# Substitutions in a nanobody designed against a putative endonuclease

The target was a putative endonuclease from Hymenobacteraceae, possibly a single domain of it.

Target sequence: MQTQDAHYYVYIFGDKPREDVEIGIAGNLQQHVLQHKSPQTSQVAPLQKAKLVYYEHYAASEEAQTREQQIKGGGMDSAYNLIESMNPNWLDLSDTLED

Starting nanobody, numbered sequentially rather than by an antibody scheme: EVQLVESGGGVVQPGGSLRLSCAASGFTFSDYTMYWYRQAAGIERELIASIDSTGFKIYVKSVKGRFTISRDNSENTMYLQMNSLRAEDTGLYYCAKPLTPHPHAPFPVNQPFGYWGQGTLVTVSS

Predicted structure:
Amino acid sequence: MQTQDAHYYVYIFGDKPREDVEIGIAGNLQQHVLQHKSPQTSQVAPLQKAKLVYYEHYAASEEAQTREQQIKGGGMDSAYNLIESMNPNWLDLSDTLED
Amino acid sequence: EVQLVESGGGVVQPGGSLRLSCAASGFTFSDYTMYWYRQAAGIERELIASIDSTGFKIYVKSVKGRFTISRDNSENTMYLQMNSLRAEDTGLYYCAKPLTPHPHAPFPVNQPFGYWGQGTLVTVSS
Repeated sequence: MQTQDAHYYVYIFGDKPREDVEIGIAGNLQQHVLQHKSPQTSQVAPLQKAKLVYYEHYAASEEAQTREQQIKGGGMDSAYNLIESMNPNWLDLSDTLED
Repeated sequence: EVQLVESGGGVVQPGGSLRLSCAASGFTFSDYTMYWYRQAAGIERELIASIDSTGFKIYVKSVKGRFTISRDNSENTMYLQMNSLRAEDTGLYYCAKPLTPHPHAPFPVNQPFGYWGQGTLVTVSS
């Protein structure tokens, strides 16, 4: 059976424009988004960075890892510019995800 | 010269099916994420589905489970199989090519796309 369903996502979570963000990799982005939005997993403190504000898709883990390091290595201003080049209003992109 | 030509639209009853095609020429089709949009009268165009250069697909919730996007890079053609059609699916359906390749970021951007086809009309009579 081919692994054509192997998917790696480089994601950025945020909240308000140009505030702190979380950059990472997930194999199941939809599940990962649900964890960031769940009140039950954060009932003692409100979740920060609950919006999916940017993502990329890769078929290979090495490509995703390389891209994640490029984004992290560019610093916060570079990450803000990347987000805004594709999503200038920092809209929550979680509604564009379907499995 | 970049050209996008949609076809396959028509009049169907609710619950019916249609298969749309987008024939592309004048660019390296396999390097681009491609998009289907639709436009009902008096409303701005809305994304319905996208497919990246490797076949990764995104659908909006209103069509998920009913529509299937696909592409054949050897034929420079993208398809939209529409099943279980509803009256709210009525509209002009467009394929779109971005100005620059975005092979890994398939979500829509807040910038004009470079090229659109002429559209193919889908009418679902209630």

The structures and outcomes described here were all computed, and none was measured.

## Round 1: proline in place of Val109

Proline in place of Val109, in the binder's CDR3 loop, produced a large predicted gain and became the baseline. The starting nanobody could not be placed reliably on the target, whereas the variant adopted a defined position with Pro109 against the target's Met86. Both side chains are nonpolar, but proline also restricts the backbone, so it may have held the loop in a shape suited to this surface.

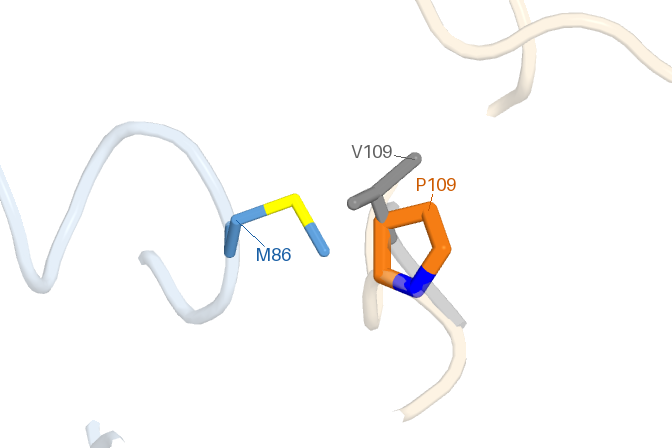
Proline in place of Val109 near target Met86, with the old side chain in gray, the new one in orange and target residues in blue. Here and below, any dashes link polar atoms that lie close in one sampled model; some don't hold up in repeat predictions, and the text doesn't count them.

## Round 2: valine in place of Ile58

With valine in place of Ile58, in CDR2, the design scored below the baseline. Isoleucine had rested against the target's Glu98, while valine only grazed target Thr96. Being one carbon smaller, valine probably filled this space less well.

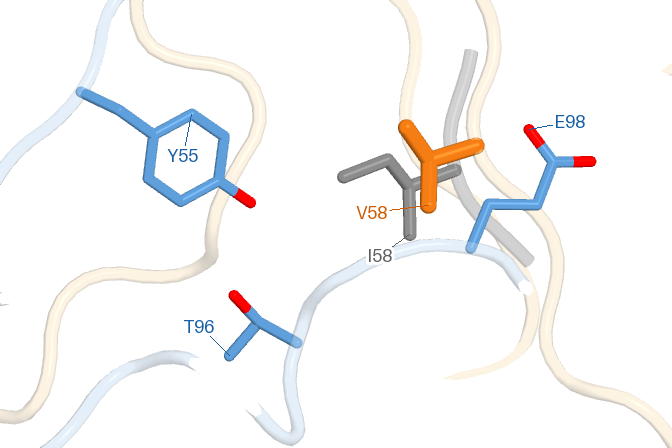
Valine in place of Ile58, with target Tyr55, Thr96 and Glu98.

## Round 3: threonine in place of Ile58

Threonine in place of Ile58 also brought a predicted loss. Packing against the target's Glu98 dwindled to a marginal contact. Threonine resembles valine in shape but carries a hydroxyl, so their shared outcome pointed to lost bulk more than to polarity.

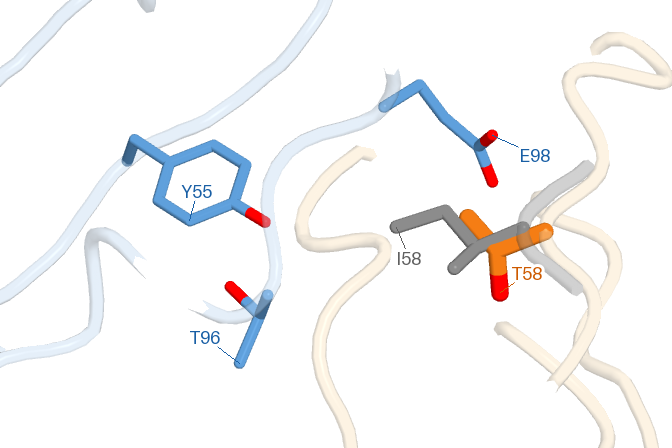
Threonine in place of Ile58, with target Tyr55, Thr96 and Glu98.

## Round 4: methionine in place of Phe107

Methionine in place of Phe107, in CDR3, was predicted to destabilize the complex severely. The phenyl ring had lain against a largely hydrophobic target patch of Tyr54, Tyr55, Met86, Leu93 and Thr96, and without it no dependable binding arrangement emerged. Methionine is also nonpolar, but its flexible chain was presumably a poor replacement for a broad, rigid ring.

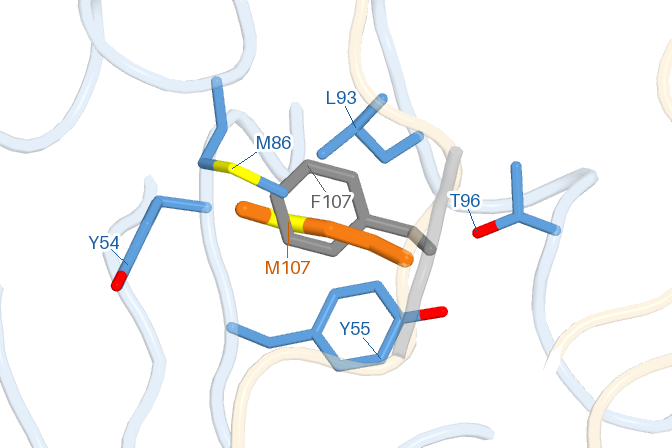
Methionine in place of Phe107, with target Tyr54, Tyr55, Met86, Leu93 and Thr96.

## Round 5: proline in place of His104

The modelled interface deteriorated sharply with proline in place of His104. This CDR3 histidine had packed against Glu56 and Tyr58 on a target strand, and both its backbone and side chain had hydrogen-bonded to the backbone of target His57. The variant's position on the target was uncertain. Proline lacks both an amide hydrogen and a polar side chain, which probably left it unable to pair with the strand.

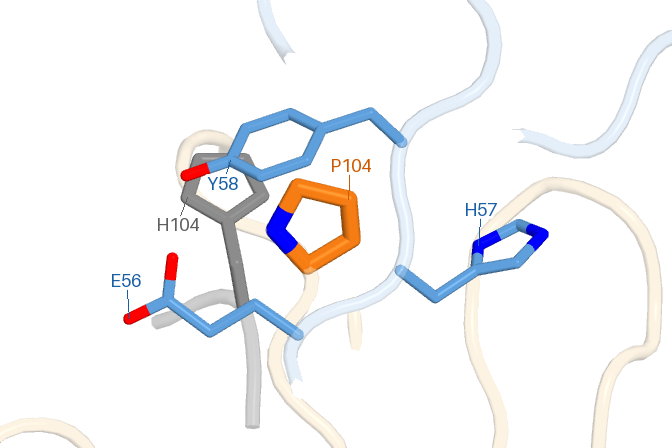
Proline in place of His104, with target Glu56, His57 and Tyr58.

## Round 6: proline in place of Asn110

Proline in place of Asn110, in CDR3, scored far below the baseline. Asparagine had formed a main-chain hydrogen bond with target Met86, bonded to Asn87 and leaned on Leu91. Proline packed against the target's Asn87, Leu91 and Leu93 but made neither bond.

Elsewhere, binder Pro106 gained contact with target His57, while binder Ile58 left target Glu98 and binder Gln111 lost its hydrogen bond to the backbone of target Ser85. The added packing apparently could not repay the lost polar interactions.

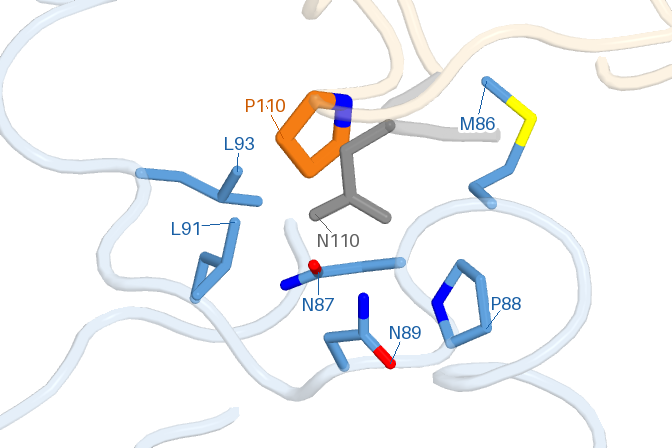
Proline in place of Asn110, with target residues including Met86, Asn87, Leu91 and Leu93.

## Round 7: isoleucine in place of His104

Isoleucine in place of His104 was expected to reduce affinity greatly. The contacts with target Glu56, His57 and Tyr58 gave way to an ill-defined complex. Unlike proline, isoleucine retains its amide hydrogen, so the two results together suggested that the flat, hydrogen-bonding imidazole itself mattered.

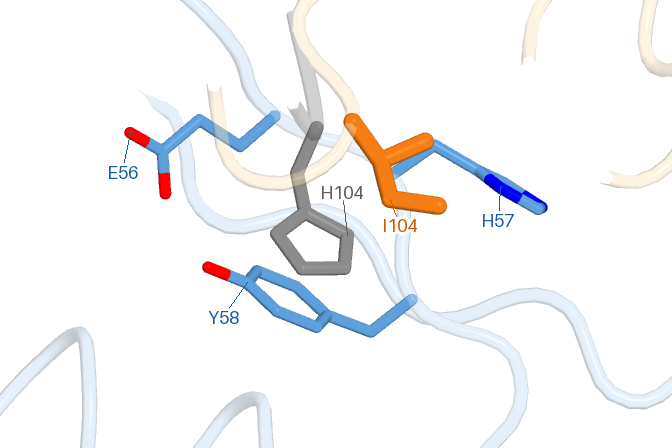
Isoleucine in place of His104, with target Glu56, His57 and Tyr58.

## Round 8: leucine in place of Ala105

A large predicted loss followed from leucine in place of Ala105, in CDR3. Alanine had only brushed the target's Tyr54, Tyr55, Glu56 and Met86, yet the leucine variant had no convincing placement. Light contact need not mean spare room, and the larger side chain may have crowded the loop away from the target.

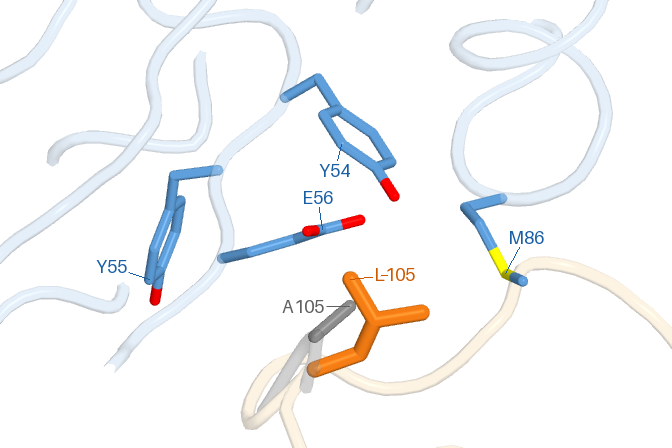
Leucine in place of Ala105, with target Tyr54, Tyr55, Glu56 and Met86.

## Round 9: leucine in place of Phe107

With leucine in place of Phe107, the design scored far below the baseline. As with methionine, the binder was no longer reliably seated on the patch around target Tyr54, Tyr55 and Met86. Neither a branched nor an unbranched nonpolar chain had sufficed, which implied a need for the ring's size or flatness.

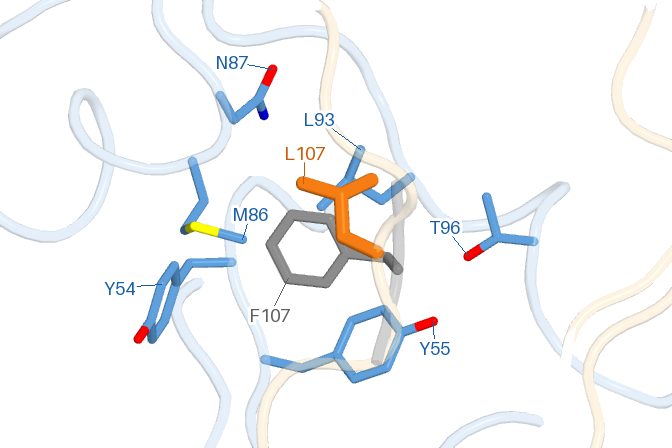
Leucine in place of Phe107, with target residues including Tyr54, Tyr55, Met86 and Leu93.

## Round 10: tyrosine in place of Pro108

Tyrosine in place of Pro108, in CDR3, made the modelled interface deteriorate markedly. Proline had made only glancing contact with target Met86 and Thr96. Tyrosine packed against the target's Tyr54, Met86, Asn87 and Leu93 and hydrogen-bonded to the backbone of its Tyr55.

However, binder Ile58 and Tyr59 lost their hold on target Glu98, and binder His104 no longer packed against target Glu56. The new ring may have won its contacts by displacing other parts of the binder, and removing proline may also have loosened the loop.

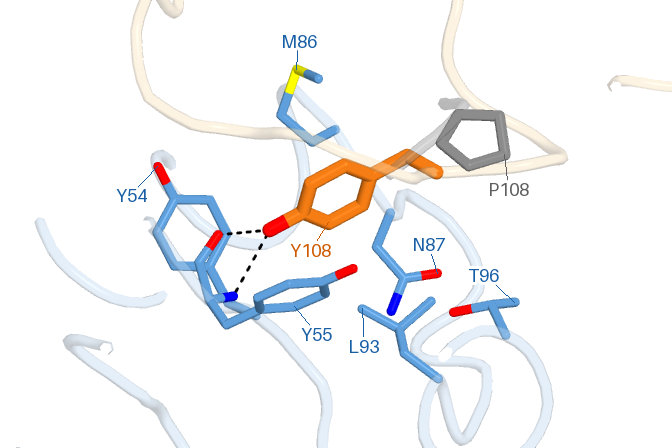
Tyrosine in place of Pro108, with target Tyr54, Tyr55, Met86, Asn87, Leu93 and Thr96.

## Round 11: tryptophan in place of His102

Tryptophan in place of His102, in CDR3, was predicted to destabilize the complex greatly. Histidine had hydrogen-bonded to Ser85 and packed against Met86, both in a target helix, whereas tryptophan left the binding geometry unresolved. The indole was probably too bulky here, or unable to present its nitrogen in the same way.

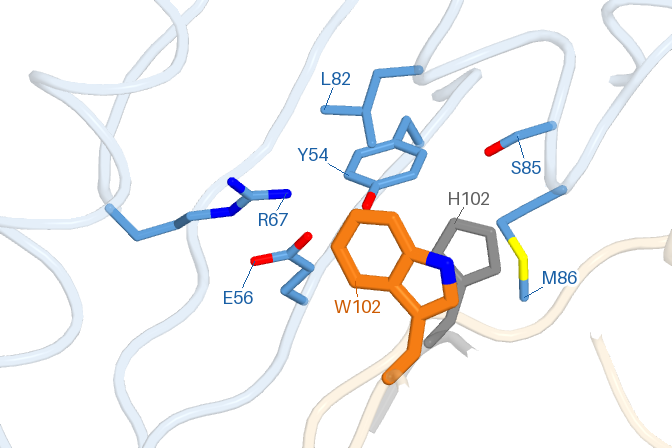
Tryptophan in place of His102, with target residues including Tyr54, Leu82, Ser85 and Met86.

## Round 12: proline in place of Lys57

The modelled interface improved with proline in place of Lys57, in CDR2, and this substitution joined Pro109 in the baseline. Lysine and proline alike only skimmed target Glu98. Binder His102 gained a hydrogen bond to target Tyr54, while target Glu98 lost its packing with binder Ile58 and its bond to the backbone of binder Tyr59. These mixed changes did not clearly explain the gain, although a stiffer CDR2 was one possibility.

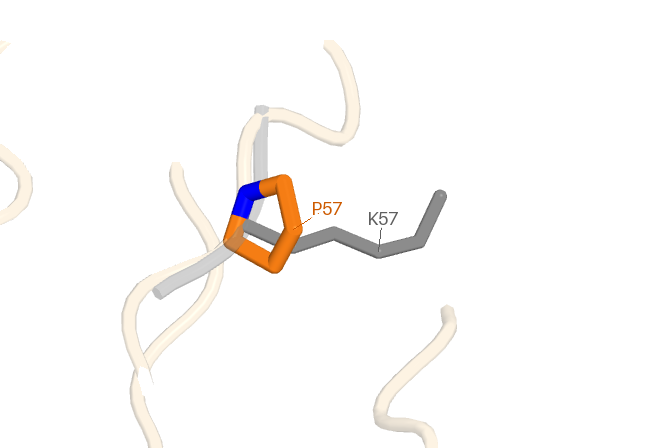
Proline in place of Lys57, with no target residue near enough to be drawn.

## Round 13: proline in place of Asn110

On the baseline carrying Pro57, proline in place of Asn110 again gave a large predicted loss. It kept the packing against target Asn87 and Leu91 and added Leu93, but forfeited the hydrogen bonds to Met86 and Asn87. Binder Ala105 and Pro106 settled against target Tyr54 and His57, respectively, while binder His102 and Gln111 lost their bonds to target Tyr54 and Ser85. Trading hydrogen bonds for packing again appeared unfavorable.

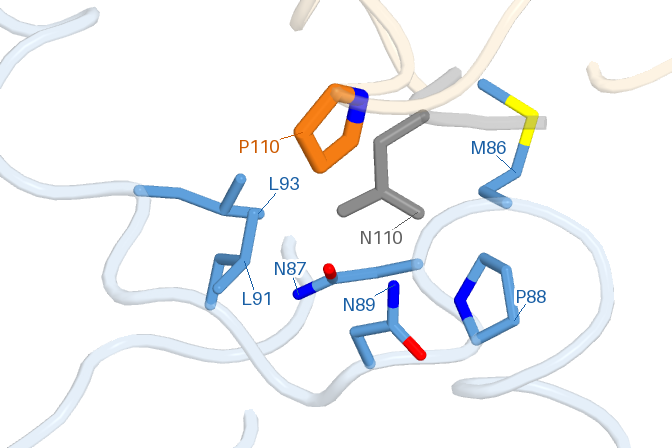
Proline in place of Asn110, beside target residues including Met86, Asn87, Leu91 and Leu93.

## Round 14: glycine in place of Ser53

Glycine in place of Ser53, in CDR2, was expected to enhance affinity and was carried forward with Pro57 and Pro109. Neither serine nor glycine made persistent contact with the target, so direct interactions offered no explanation. Glycine tolerates unusual backbone angles and may have relieved strain in the loop.

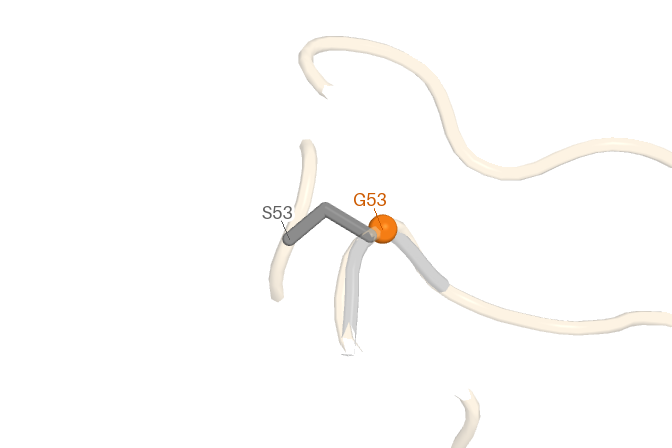
Glycine in place of Ser53, with no target residue close enough to show.

## Round 15: proline in place of Asn110

With Gly53 present, proline in place of Asn110 still scored far below the baseline. Packing against target Asn87 and Leu91 survived, but the hydrogen bonds to Met86 and Asn87 disappeared, as did that between binder Gln111 and target Ser85. These same bonds were lost in all three backgrounds, making their loss the likeliest cause.

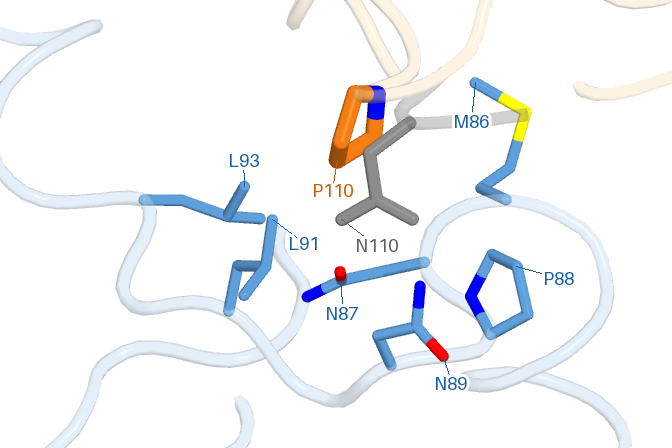
Proline in place of Asn110, near target residues including Met86, Asn87 and Leu91.

## Round 16: methionine in place of Phe107

Methionine in place of Phe107, repeated on the newer baseline, brought a large predicted loss. This time the binder stayed in position, with methionine against target Tyr54, Tyr55, Met86 and Leu93, though no longer against Thr96. Binder Pro106 gained contact with target His57, and binder Gln111 lost its bond to target Ser85. Reaching most of the same neighbors apparently did not reproduce the ring's fit.

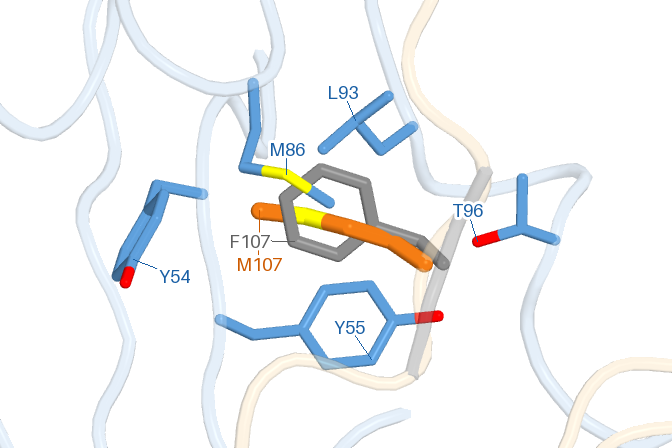
Methionine in place of Phe107, among target Tyr54, Tyr55, Met86, Leu93 and Thr96.

## Round 17: leucine in place of Ile58

Leucine in place of Ile58 scored about level with the baseline and was not retained. Isoleucine by now packed against target Tyr55, whereas leucine made only faint contact with target Tyr55 and Thr96. Tolerance of an equally large side chain fitted a preference for bulk, although valine and threonine had been tested on an earlier baseline.

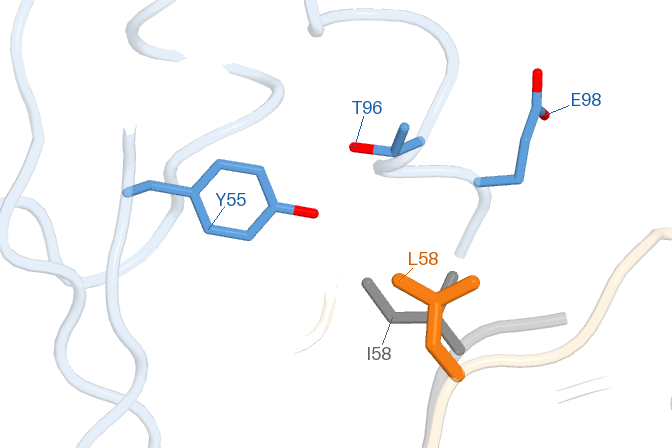
Leucine in place of Ile58, with target Tyr55, Thr96 and Glu98.

## Gly53, Pro57 and Pro109 together

The best design combined glycine in place of Ser53, proline in place of Lys57 and proline in place of Val109. It scored far above the starting nanobody, and its interface was predicted with confidence.

Final sequence: EVQLVESGGGVVQPGGSLRLSCAASGFTFSDYTMYWYRQAAGIERELIASIDGTGFPIYVKSVKGRFTISRDNSENTMYLQMNSLRAEDTGLYYCAKPLTPHPHAPFPPNQPFGYWGQGTLVTVSS

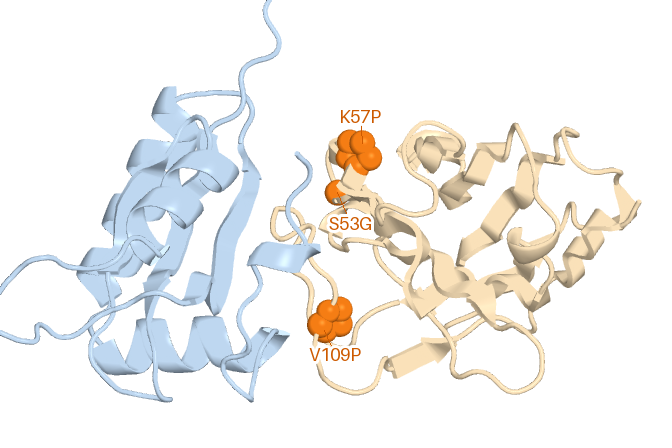
The whole final complex, with the target in pale blue, the binder in pale orange and side chains that differ from the start as orange spheres.

The predictions favored an interface carried mainly by CDR3. They preferred phenylalanine at binder position 107 for the hydrophobic patch around target Tyr54, Tyr55 and Met86, and proline at 109 against the same methionine. Around this core they favored hydrogen-bonding residues: His104 along the target strand at His57, His102 at target Ser85, and Asn110 at target Met86 and Asn87. A nonpolar side chain of isoleucine's size suited position 58, while Gly53 and Pro57 seemed to help indirectly.

Other modelled contacts went untested by substitution. Binder Phe56 lay against target His7, Tyr9 and His57, binder Pro106 met target Tyr55, and binder Gln111 bonded to the backbone of target Ser85. Target Glu98 formed a salt bridge with framework Lys64 and a hydrogen bond with the backbone of binder Tyr59.

In the binder, the predictions disfavored smaller residues at 58, bulky replacements at 102, 105 and 108, loss of the ring at 104 or 107, and proline where the backbone hydrogen-bonded to the target, at 104 and 110.